# Designing a minibinder against a Chryseobacterium nuclease

An arginine stands out on one helix of this target, a long, positively charged side chain in a site that also holds isoleucines, asparagines and a threonine. The protein is a Chryseobacterium nuclease of the HNH/ENDO VII superfamily with a conserved AHH motif, and the sequence may cover just one domain.

Target: MAKEFEQAHHLIPIELITNQKVGEFIRKAINGGFEFNGKINAKWLKQFSSKFEHLKDGVHASHPQYTNRVVDFIENTVKTELGKSLSQVSKQEAKEVLEIVSQSLDEIITVNKNMKINDIIF

Starting binder, a 72-residue helical miniprotein: MKLTKEQKEKLKSLVNSKSEDENEKKIIKEFIKAAIKDEEAYEYMKELFGSVPQESIDYLIKLTLEVDEEMQ

Predicted complex (target, then binder):
């Protein structure tokens, strides 16, 4: 049996900080006080040990479908909560939206804890 | 922006050194500006985030915010 262990993940993936669609919004949120490397944006996830050695060095697993769904989720949350485009929100609004987004992603992943993160639909 | 393997390795080394030298920071900041606009640079930025330790990630976030201020 493969060994099981937990590794910390950014709920809102780090690569989005320069993303063309949401990067400016995320940077605005960080300037508004969103703790991107803080506990609110972190979740410990189970991994299997077949690649345990390389995971010890902090290498992040690829999850491009999850990342794309997070982009859409941010855009939809801004529309749903504020009725605005991403460019129209204040730094404080951006911070609060990302706090909502990170909390929602935490719940989504918890409900789907037996699925690979890239396979979760939302 | 297209990067050779050698350029990618140099960039990763500079990031991991967490240099405060303004010329070295400028090299990294030009890449960050490219990653915001160019899909190939963005894809390498993803690889870079996935291949460096946390303190290098913190350094990259700091420089990205500096780039954002400079572009205003």
């Amino acid at each position: 049996m493969a060994k099981e262990f937990e590794q910390a993940h950014h709920l809102i993936p780090i690569e989005l900080i320069t993303n063309q669609k949401v990067g400016e919004f995320i940077r605005k949120a960080i300037n508004g006080g969103f703790e991107f490397n803080g506990k609110i944006n972190a979740k410990w996830l189970k991994q299997f040990s077949s690649k345990f050695e390389h995971l010890k060095d902090g290498v992040h697993a690829s999850h491009p479908q999850y990342t794309n769904r997070v982009v859409d989720f941010i855009e939809n949350t801004v529309k749903t909560e504020l009725g605005k485009s991403l460019s129209q929100v204040s730094k404080q609004e951006a911070k609060e939206v990302l706090e909502i987004v990170s909390q929602s992603l935490d719940e989504i992943i918890t409900v789907n804890k037996n699925m690979k993160i890239n396979d979760i639909i939302f | 922006m297209k990067l050779t393997k050698e350029q990618k390795e140099k960039l990763k080394s500079l990031v991991n050194s967490k240099s405060e030298d303004e010329n070295e920071k400028k090299i990294i900041k030009e890449f960050i500006k490219a990653a915001i606009k160019d899909e190939e640079a963005y894809e390498y930025m993803k690889e870079l985030f996935g291949s460096v330790p946390q303190e290098s990630i913190d350094y990259l976030i700091k420089l990205t915010l500096e780039v954002d201020e400079e572009m205003q």

All structures and binding changes here come from computer prediction, not laboratory measurement. Each trial mutates the parent sequence, meaning the best design so far. Mutations are always in the binder, and target residues are marked as such. The starting design cannot be placed on the target with confidence.

## Binder helices 2, 3 and 4

Q: What happens with Lys37→Tyr in helix 2 and Leu65→Ser in helix 4?

A: Predicted binding is weaker, and the pair is dropped. Neither version docks reliably, so contacts cannot explain the result.

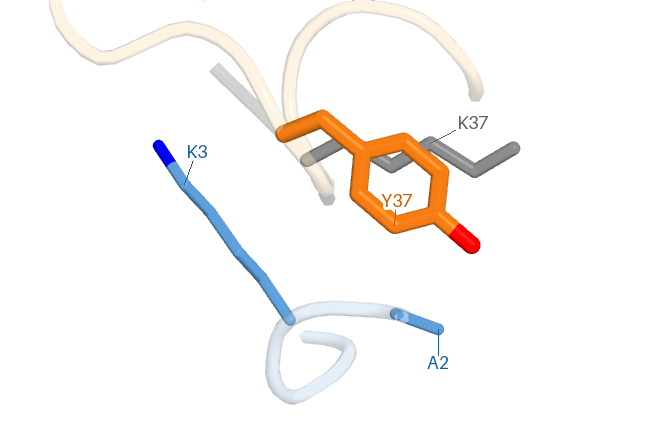
Lys37→Tyr near target Ala2 and Lys3, with the old binder overlaid on the new pose (old side chain gray, new one orange, target residues blue). These views use one predicted model apiece and draw its polar contacts as dashes; the discussion ignores those that don't recur across predictions.

Q: What does Leu65→Ile do alone?

A: It is predicted to be neutral, and the parent sequence stays. The side chain remains hydrophobic and the same size, and the binder's placement remains uncertain.

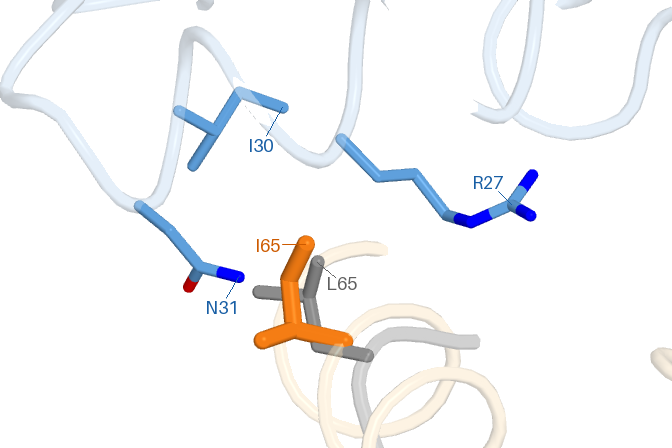
Leu65→Ile with target Arg27, Ile30 and Asn31.

Q: How does Glu39→Lys in helix 3 fare?

A: Computed binding hardly moves, so this charge reversal is not kept. There is still no dependable pose to interpret.

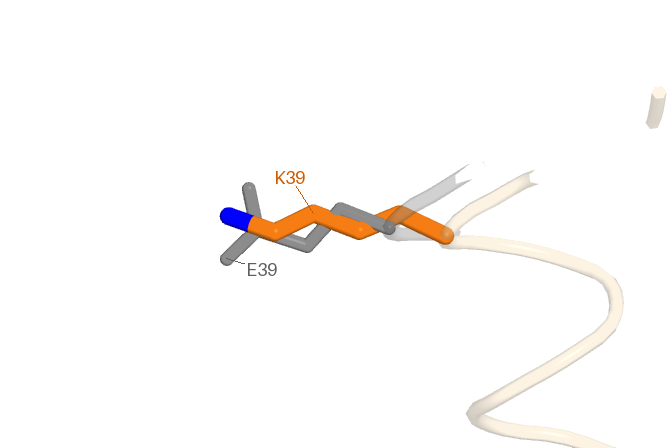
Glu39→Lys, with no target residue close enough to draw.

Q: What about Phe49→Asn in the same helix?

A: It scores below the parent sequence and is discarded. Losing a hydrophobic ring may matter, but no trustworthy contacts exist to show it.

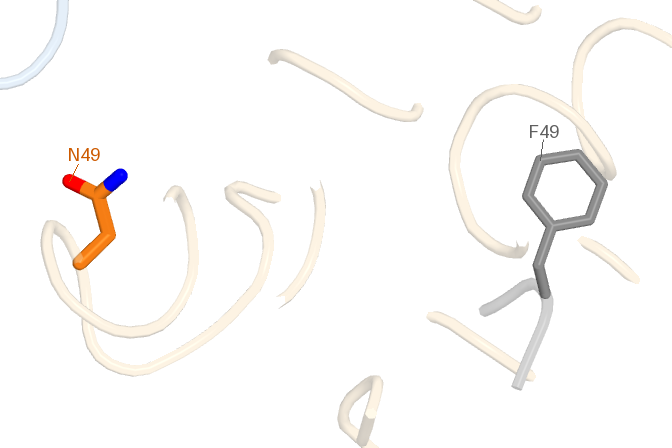
Phe49→Asn, with the old binder overlaid on the new pose and no target residue close enough to draw.

Q: What follows from Lys46→Phe in helix 3 with Thr64→Phe in helix 4?

A: Computed binding goes down, and both are dropped. The added rings leave the docking unresolved, and their effects cannot be separated.

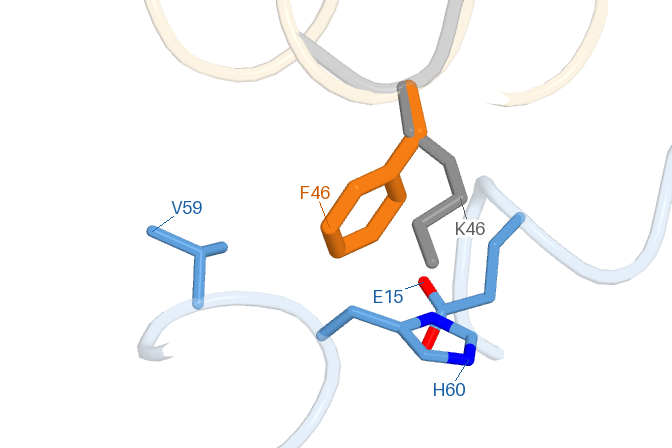
Lys46→Phe near target Glu15, Val59 and His60, with the old binder overlaid on the new pose.

Q: What do Tyr42→His and Gly50→Met do together in helix 3?

A: Predicted binding is stronger, and this becomes the parent sequence. A credible pose appears, in which His42 rests against target Thr18 and hydrogen-bonds to its side chain and backbone. Met50 grazes target Ile14, Glu15 and Ala61, and probably suits a helix better than glycine does. Either mutation could be responsible.

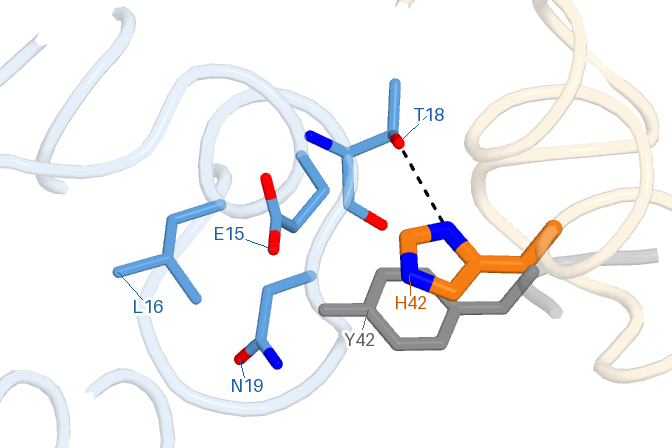
Tyr42→His with target Glu15, Leu16, Thr18 and Asn19.

## The surface around target Thr18, Arg27 and Asn37

Q: What is the effect of Ile57→Ser with Leu65→Ile in helix 4?

A: The pair is predicted to be beneficial and is carried forward. Position 57 trades contact with target Ile14 for a hydrogen bond to target Asn37. Ile65 touches target Arg27 and Ile30, as leucine did, and also reaches Asn31.

Binder Ile61 moves from target Ile14 to Ile30, while His42 loses its bond to the backbone of target Thr18. Helix 4 seems to settle differently, though neither mutation can be credited alone.

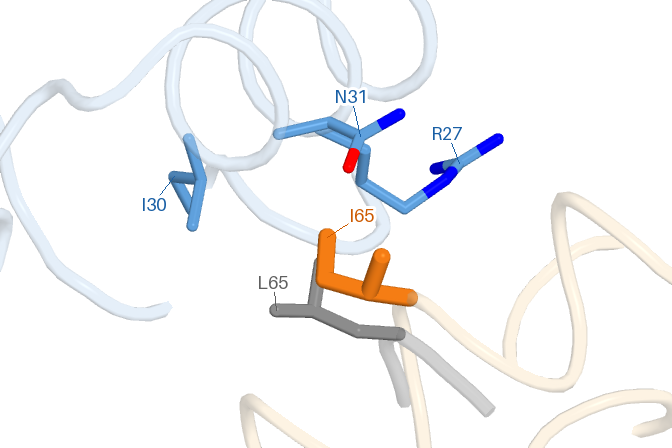
Leu65→Ile with target Arg27, Ile30 and Asn31.

Q: How do Phe49→Ala and Asp58→Asn compare with this parent sequence?

A: They score below it and are not kept. Phe49 lies against target Ile14 and Asp58 hydrogen-bonds to target Asn37, whereas the variant has no reliable placement. Lost hydrophobic bulk, lost charge or both could be the cause.

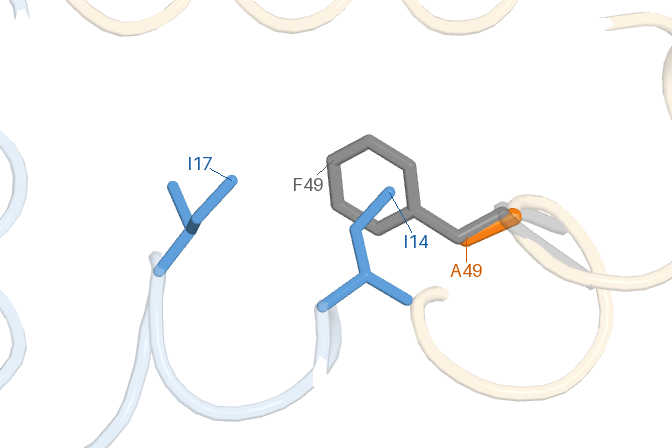
Phe49→Ala near target Ile14 and Ile17, with the variant overlaid on the earlier pose.

Q: What does Asp68→Trp do in helix 4?

A: Computed binding falls sharply, so Asp68 stays. The aspartate sits against target Arg27 and forms a salt bridge with it. Tryptophan is bulky and uncharged, which plausibly explains why the pose becomes uncertain.

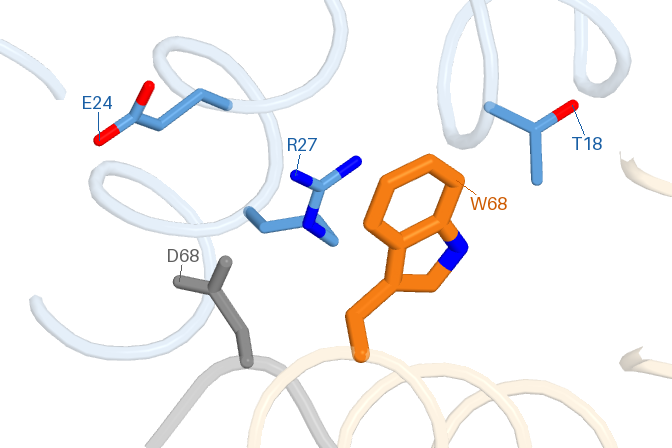
Asp68→Trp with target Thr18, Glu24 and Arg27.

Q: What about Ala35→Ser in helix 2 with Asp58→Tyr?

A: The pair is predicted to be strongly deleterious and is discarded. In the parent sequence, Ala35 only brushes target Thr18, while Asp58 hydrogen-bonds to target Asn37. The variant no longer docks convincingly. Replacing the short acid with a ring is a likely cause, but it is not tested alone.

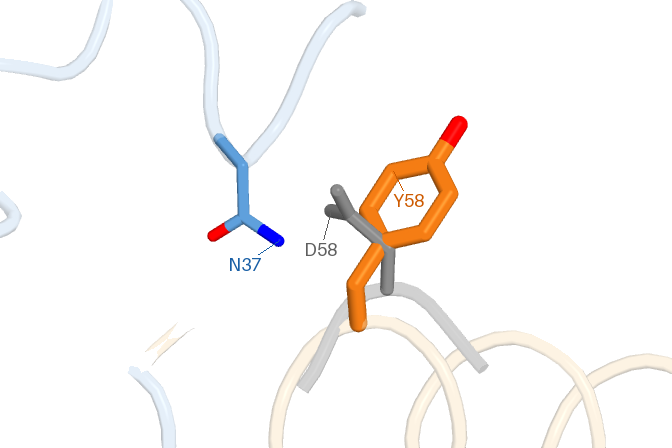
Asp58→Tyr with target Asn37.

Q: What happens when His42→Tyr restores the original residue?

A: Predicted binding is weaker, so histidine stays. Tyrosine still touches target Thr18 but gives up the hydrogen bond to it, bonding instead to target Asn19 and the backbone of Glu15. Met50 and Asp58 gain packing with target Ser62 and Asn37, respectively. These additions do not compensate, suggesting that the smaller ring fits better beside the threonine.

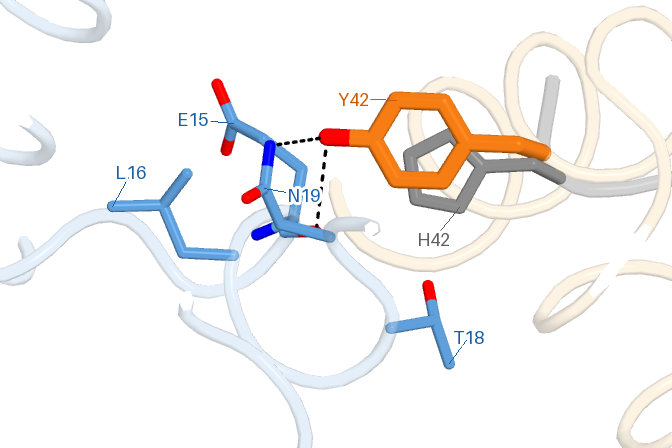
His42→Tyr with target Glu15, Leu16, Thr18 and Asn19.

Q: How do Ser57→Arg and Ile65→Val fare?

A: They score far below the parent sequence and are dropped. Confidence in the pose is lost, and with it any evidence for the Ser57 bond to target Asn37 or the Ile65 contacts with target Arg27, Ile30 and Asn31. Arginine may crowd its site, or valine may be too short.

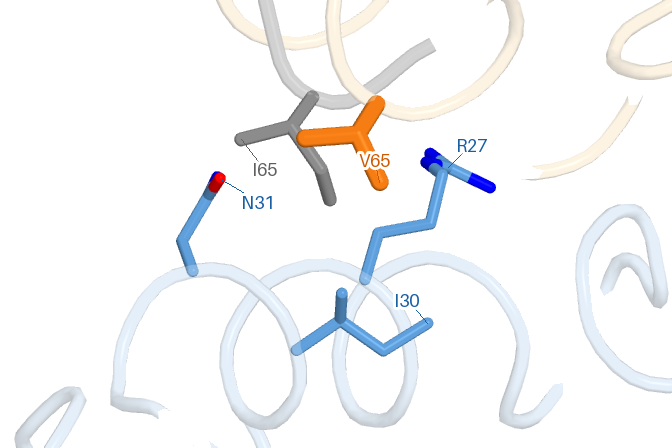
Ile65→Val with target Arg27, Ile30 and Asn31.

## Target Ile17 and its neighbors

Q: What does Thr64→Gln do in helix 4?

A: Computed binding goes up, and Gln64 joins the parent sequence. Threonine touches target Ile17 and Arg27, while glutamine touches only the arginine. Phe49 now reaches target Ile17, and Met50 settles against target Glu15.

Binder Ile36 loses contact with target Thr18, and hydrogen bonds disappear between His42 and that threonine and between the Lys37 backbone and target Gln20. With such mixed changes, the gain may reflect better seating of helix 3 or glutamine's greater helix preference.

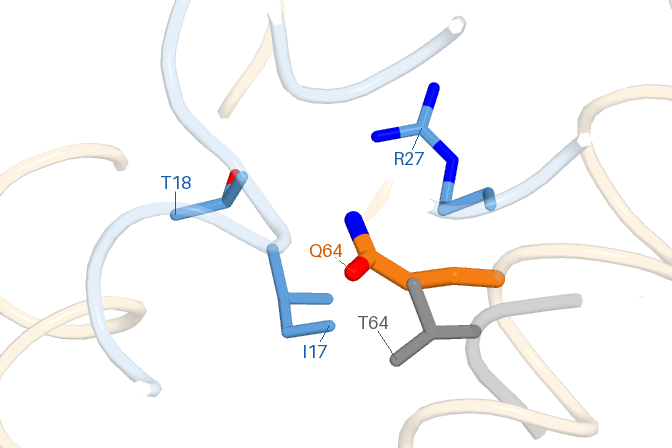
Thr64→Gln with target Ile17, Thr18 and Arg27.

Q: What is the effect of Phe49→Leu?

A: It is predicted to be beneficial and is kept. Contact shifts from target Ile14 and Ile17 to Ile17 and Thr18, and Ile65 gains packing against target Arg27. The gain comes even though Ser57 loses its bond to target Asn37 and Asp68 nears the like-charged target Glu24. Given the earlier asparagine result, position 49 seems to favor a hydrophobic side chain, with leucine fitting better than a flat ring.

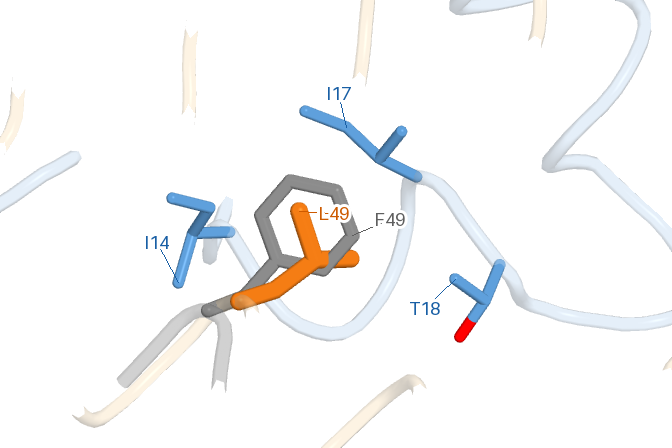
Phe49→Leu with target Ile14, Ile17 and Thr18.

Q: What about Met45→Leu, one helical turn away?

A: Predicted binding is stronger, making this the new parent sequence. Both side chains lie against target Thr18, so the contacts do not explain the difference. Leucine's lower flexibility might help.

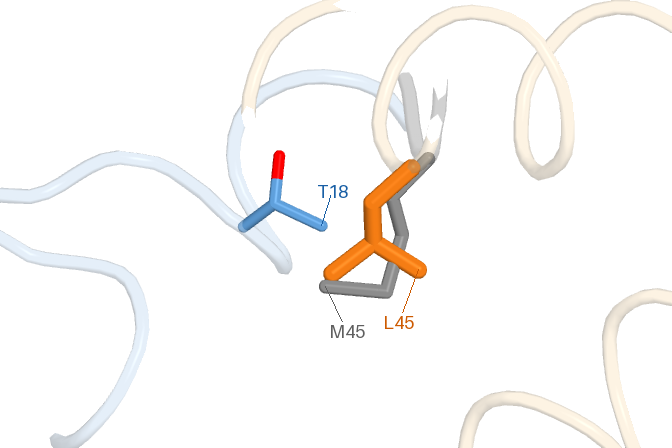
Met45→Leu with target Thr18.

## From target Arg27 to His60 and Asn37

Q: What does Asp68→Gln do?

A: It is predicted to be strongly deleterious and is not kept. Glutamine touches and hydrogen-bonds to target Arg27, but cannot form a salt bridge. The pose shifts, with His42 leaving target Thr18 and Gln64 leaving target Arg27. Since both uncharged replacements cost heavily, the negative charge appears to anchor the binder.

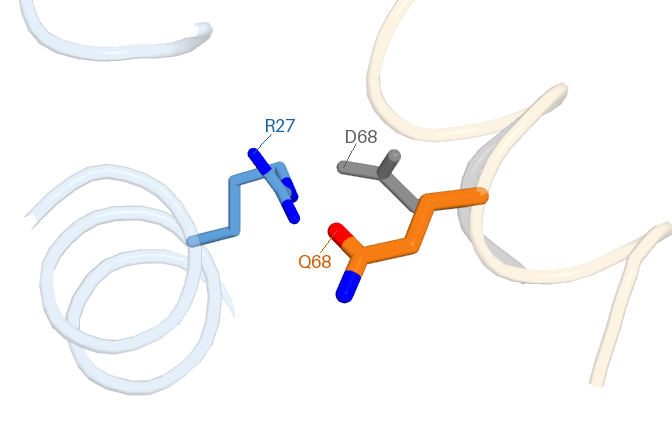
Asp68→Gln with target Arg27, with the old binder overlaid on the new pose.

Q: How does Met50→Trp fare in helix 3?

A: Computed binding drops steeply, so methionine stays. Met50 lies against both target Glu15 and His60, whereas tryptophan retains only the histidine. A slender, flexible chain probably fits between them better than a rigid double ring.

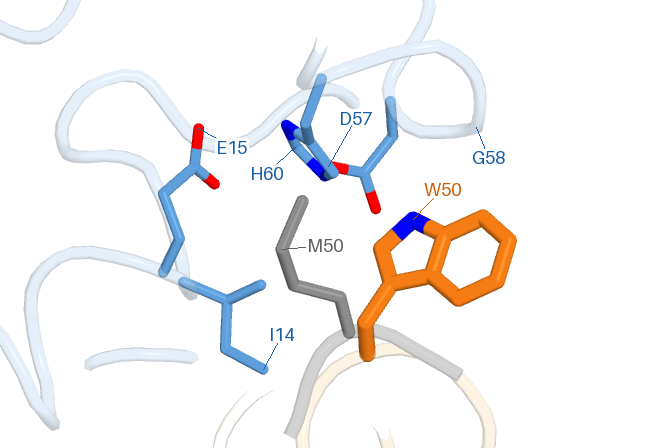
Met50→Trp with target Ile14, Glu15, Asp57, Gly58 and His60.

Q: What follows from Lys46→Phe with Ile65→Leu?

A: Predicted binding is much weaker, the placement becomes doubtful, and both are dropped. In the parent sequence, Lys46 rests on target Glu15, and Ile65 on target Arg27, Ile30 and Asn31. Phenylalanine removes a positive charge beside an acid, while leucine changes the branching at a packed position. Either could matter.

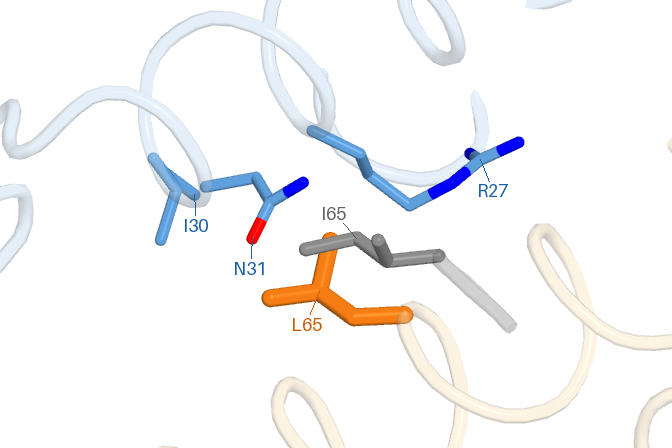
Ile65→Leu with target Arg27, Ile30 and Asn31.

Q: What do Leu45→Gln in helix 3 and Gln54→His in helix 4 do?

A: Together they are predicted to be neutral, so the parent sequence stands. Gln45 still touches target Thr18, and His54 keeps the contact with target Asn37 while adding a backbone hydrogen bond. His42 exchanges packing for hydrogen bonds with target Thr18, Leu49 trades that threonine for target Ile14, and Lys46 leaves target Glu15. The gains and losses may cancel.

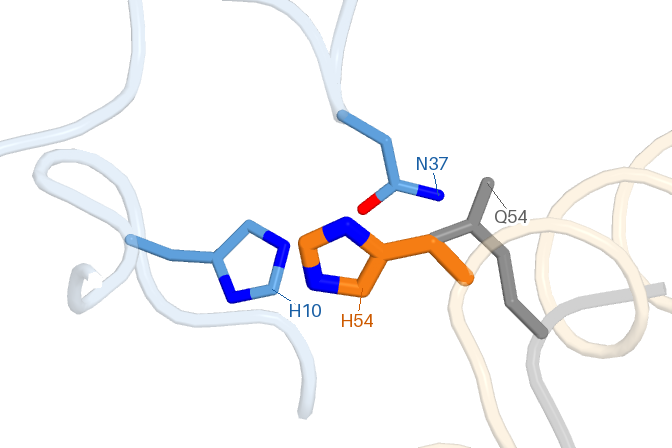
Gln54→His with target His10 and Asn37.

## The whole interface

The best design carries Tyr42→His, Met45→Leu, Phe49→Leu, Gly50→Met, Ile57→Ser, Thr64→Gln and Leu65→Ile. Its predicted binding is far stronger than that of the start, and its interface is modelled with confidence.

Final binder: MKLTKEQKEKLKSLVNSKSEDENEKKIIKEFIKAAIKDEEAHEYLKELLMSVPQESSDYLIKLQIEVDEEMQ

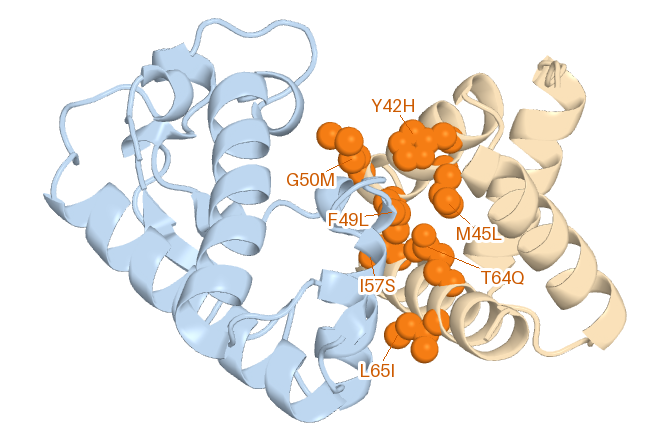
The final complex, with the target pale blue, the binder pale orange and side chains that differ from the start as orange spheres.

## What this target wants

On helix 4, the predictions favor a negative charge at position 68, where aspartate pairs with target Arg27. Gln64 and Ile65 flank that arginine, and Ile61 and Ile65 provide hydrophobic cover for target Ile17 and Ile30. Polar residues meet the target's asparagines, with Glu69 bonding to Asn31, and Gln54 and Asp58 meeting Asn37. Positions 61 and 69 are never varied, so their roles rest on the model alone.

On helix 3, the predictions favor histidine over tyrosine at 42 and leucines at 45 and 49, gathered around target Ile17 and Thr18. Flexible Lys46 and Met50 lie along target Glu15, with the methionine reaching His60.

The predictions most clearly disfavor removing the charge at 68 or placing tryptophan at 50. Asparagine at 49 also fares poorly, although in an uncertain pose. Aromatics at 46 or 58, arginine at 57 and smaller residues at 65 are suspect, but appear only in paired mutations. Extra hydrogen bonds alone do not reliably raise predicted binding, and side-chain shape and charge seem to be better guides.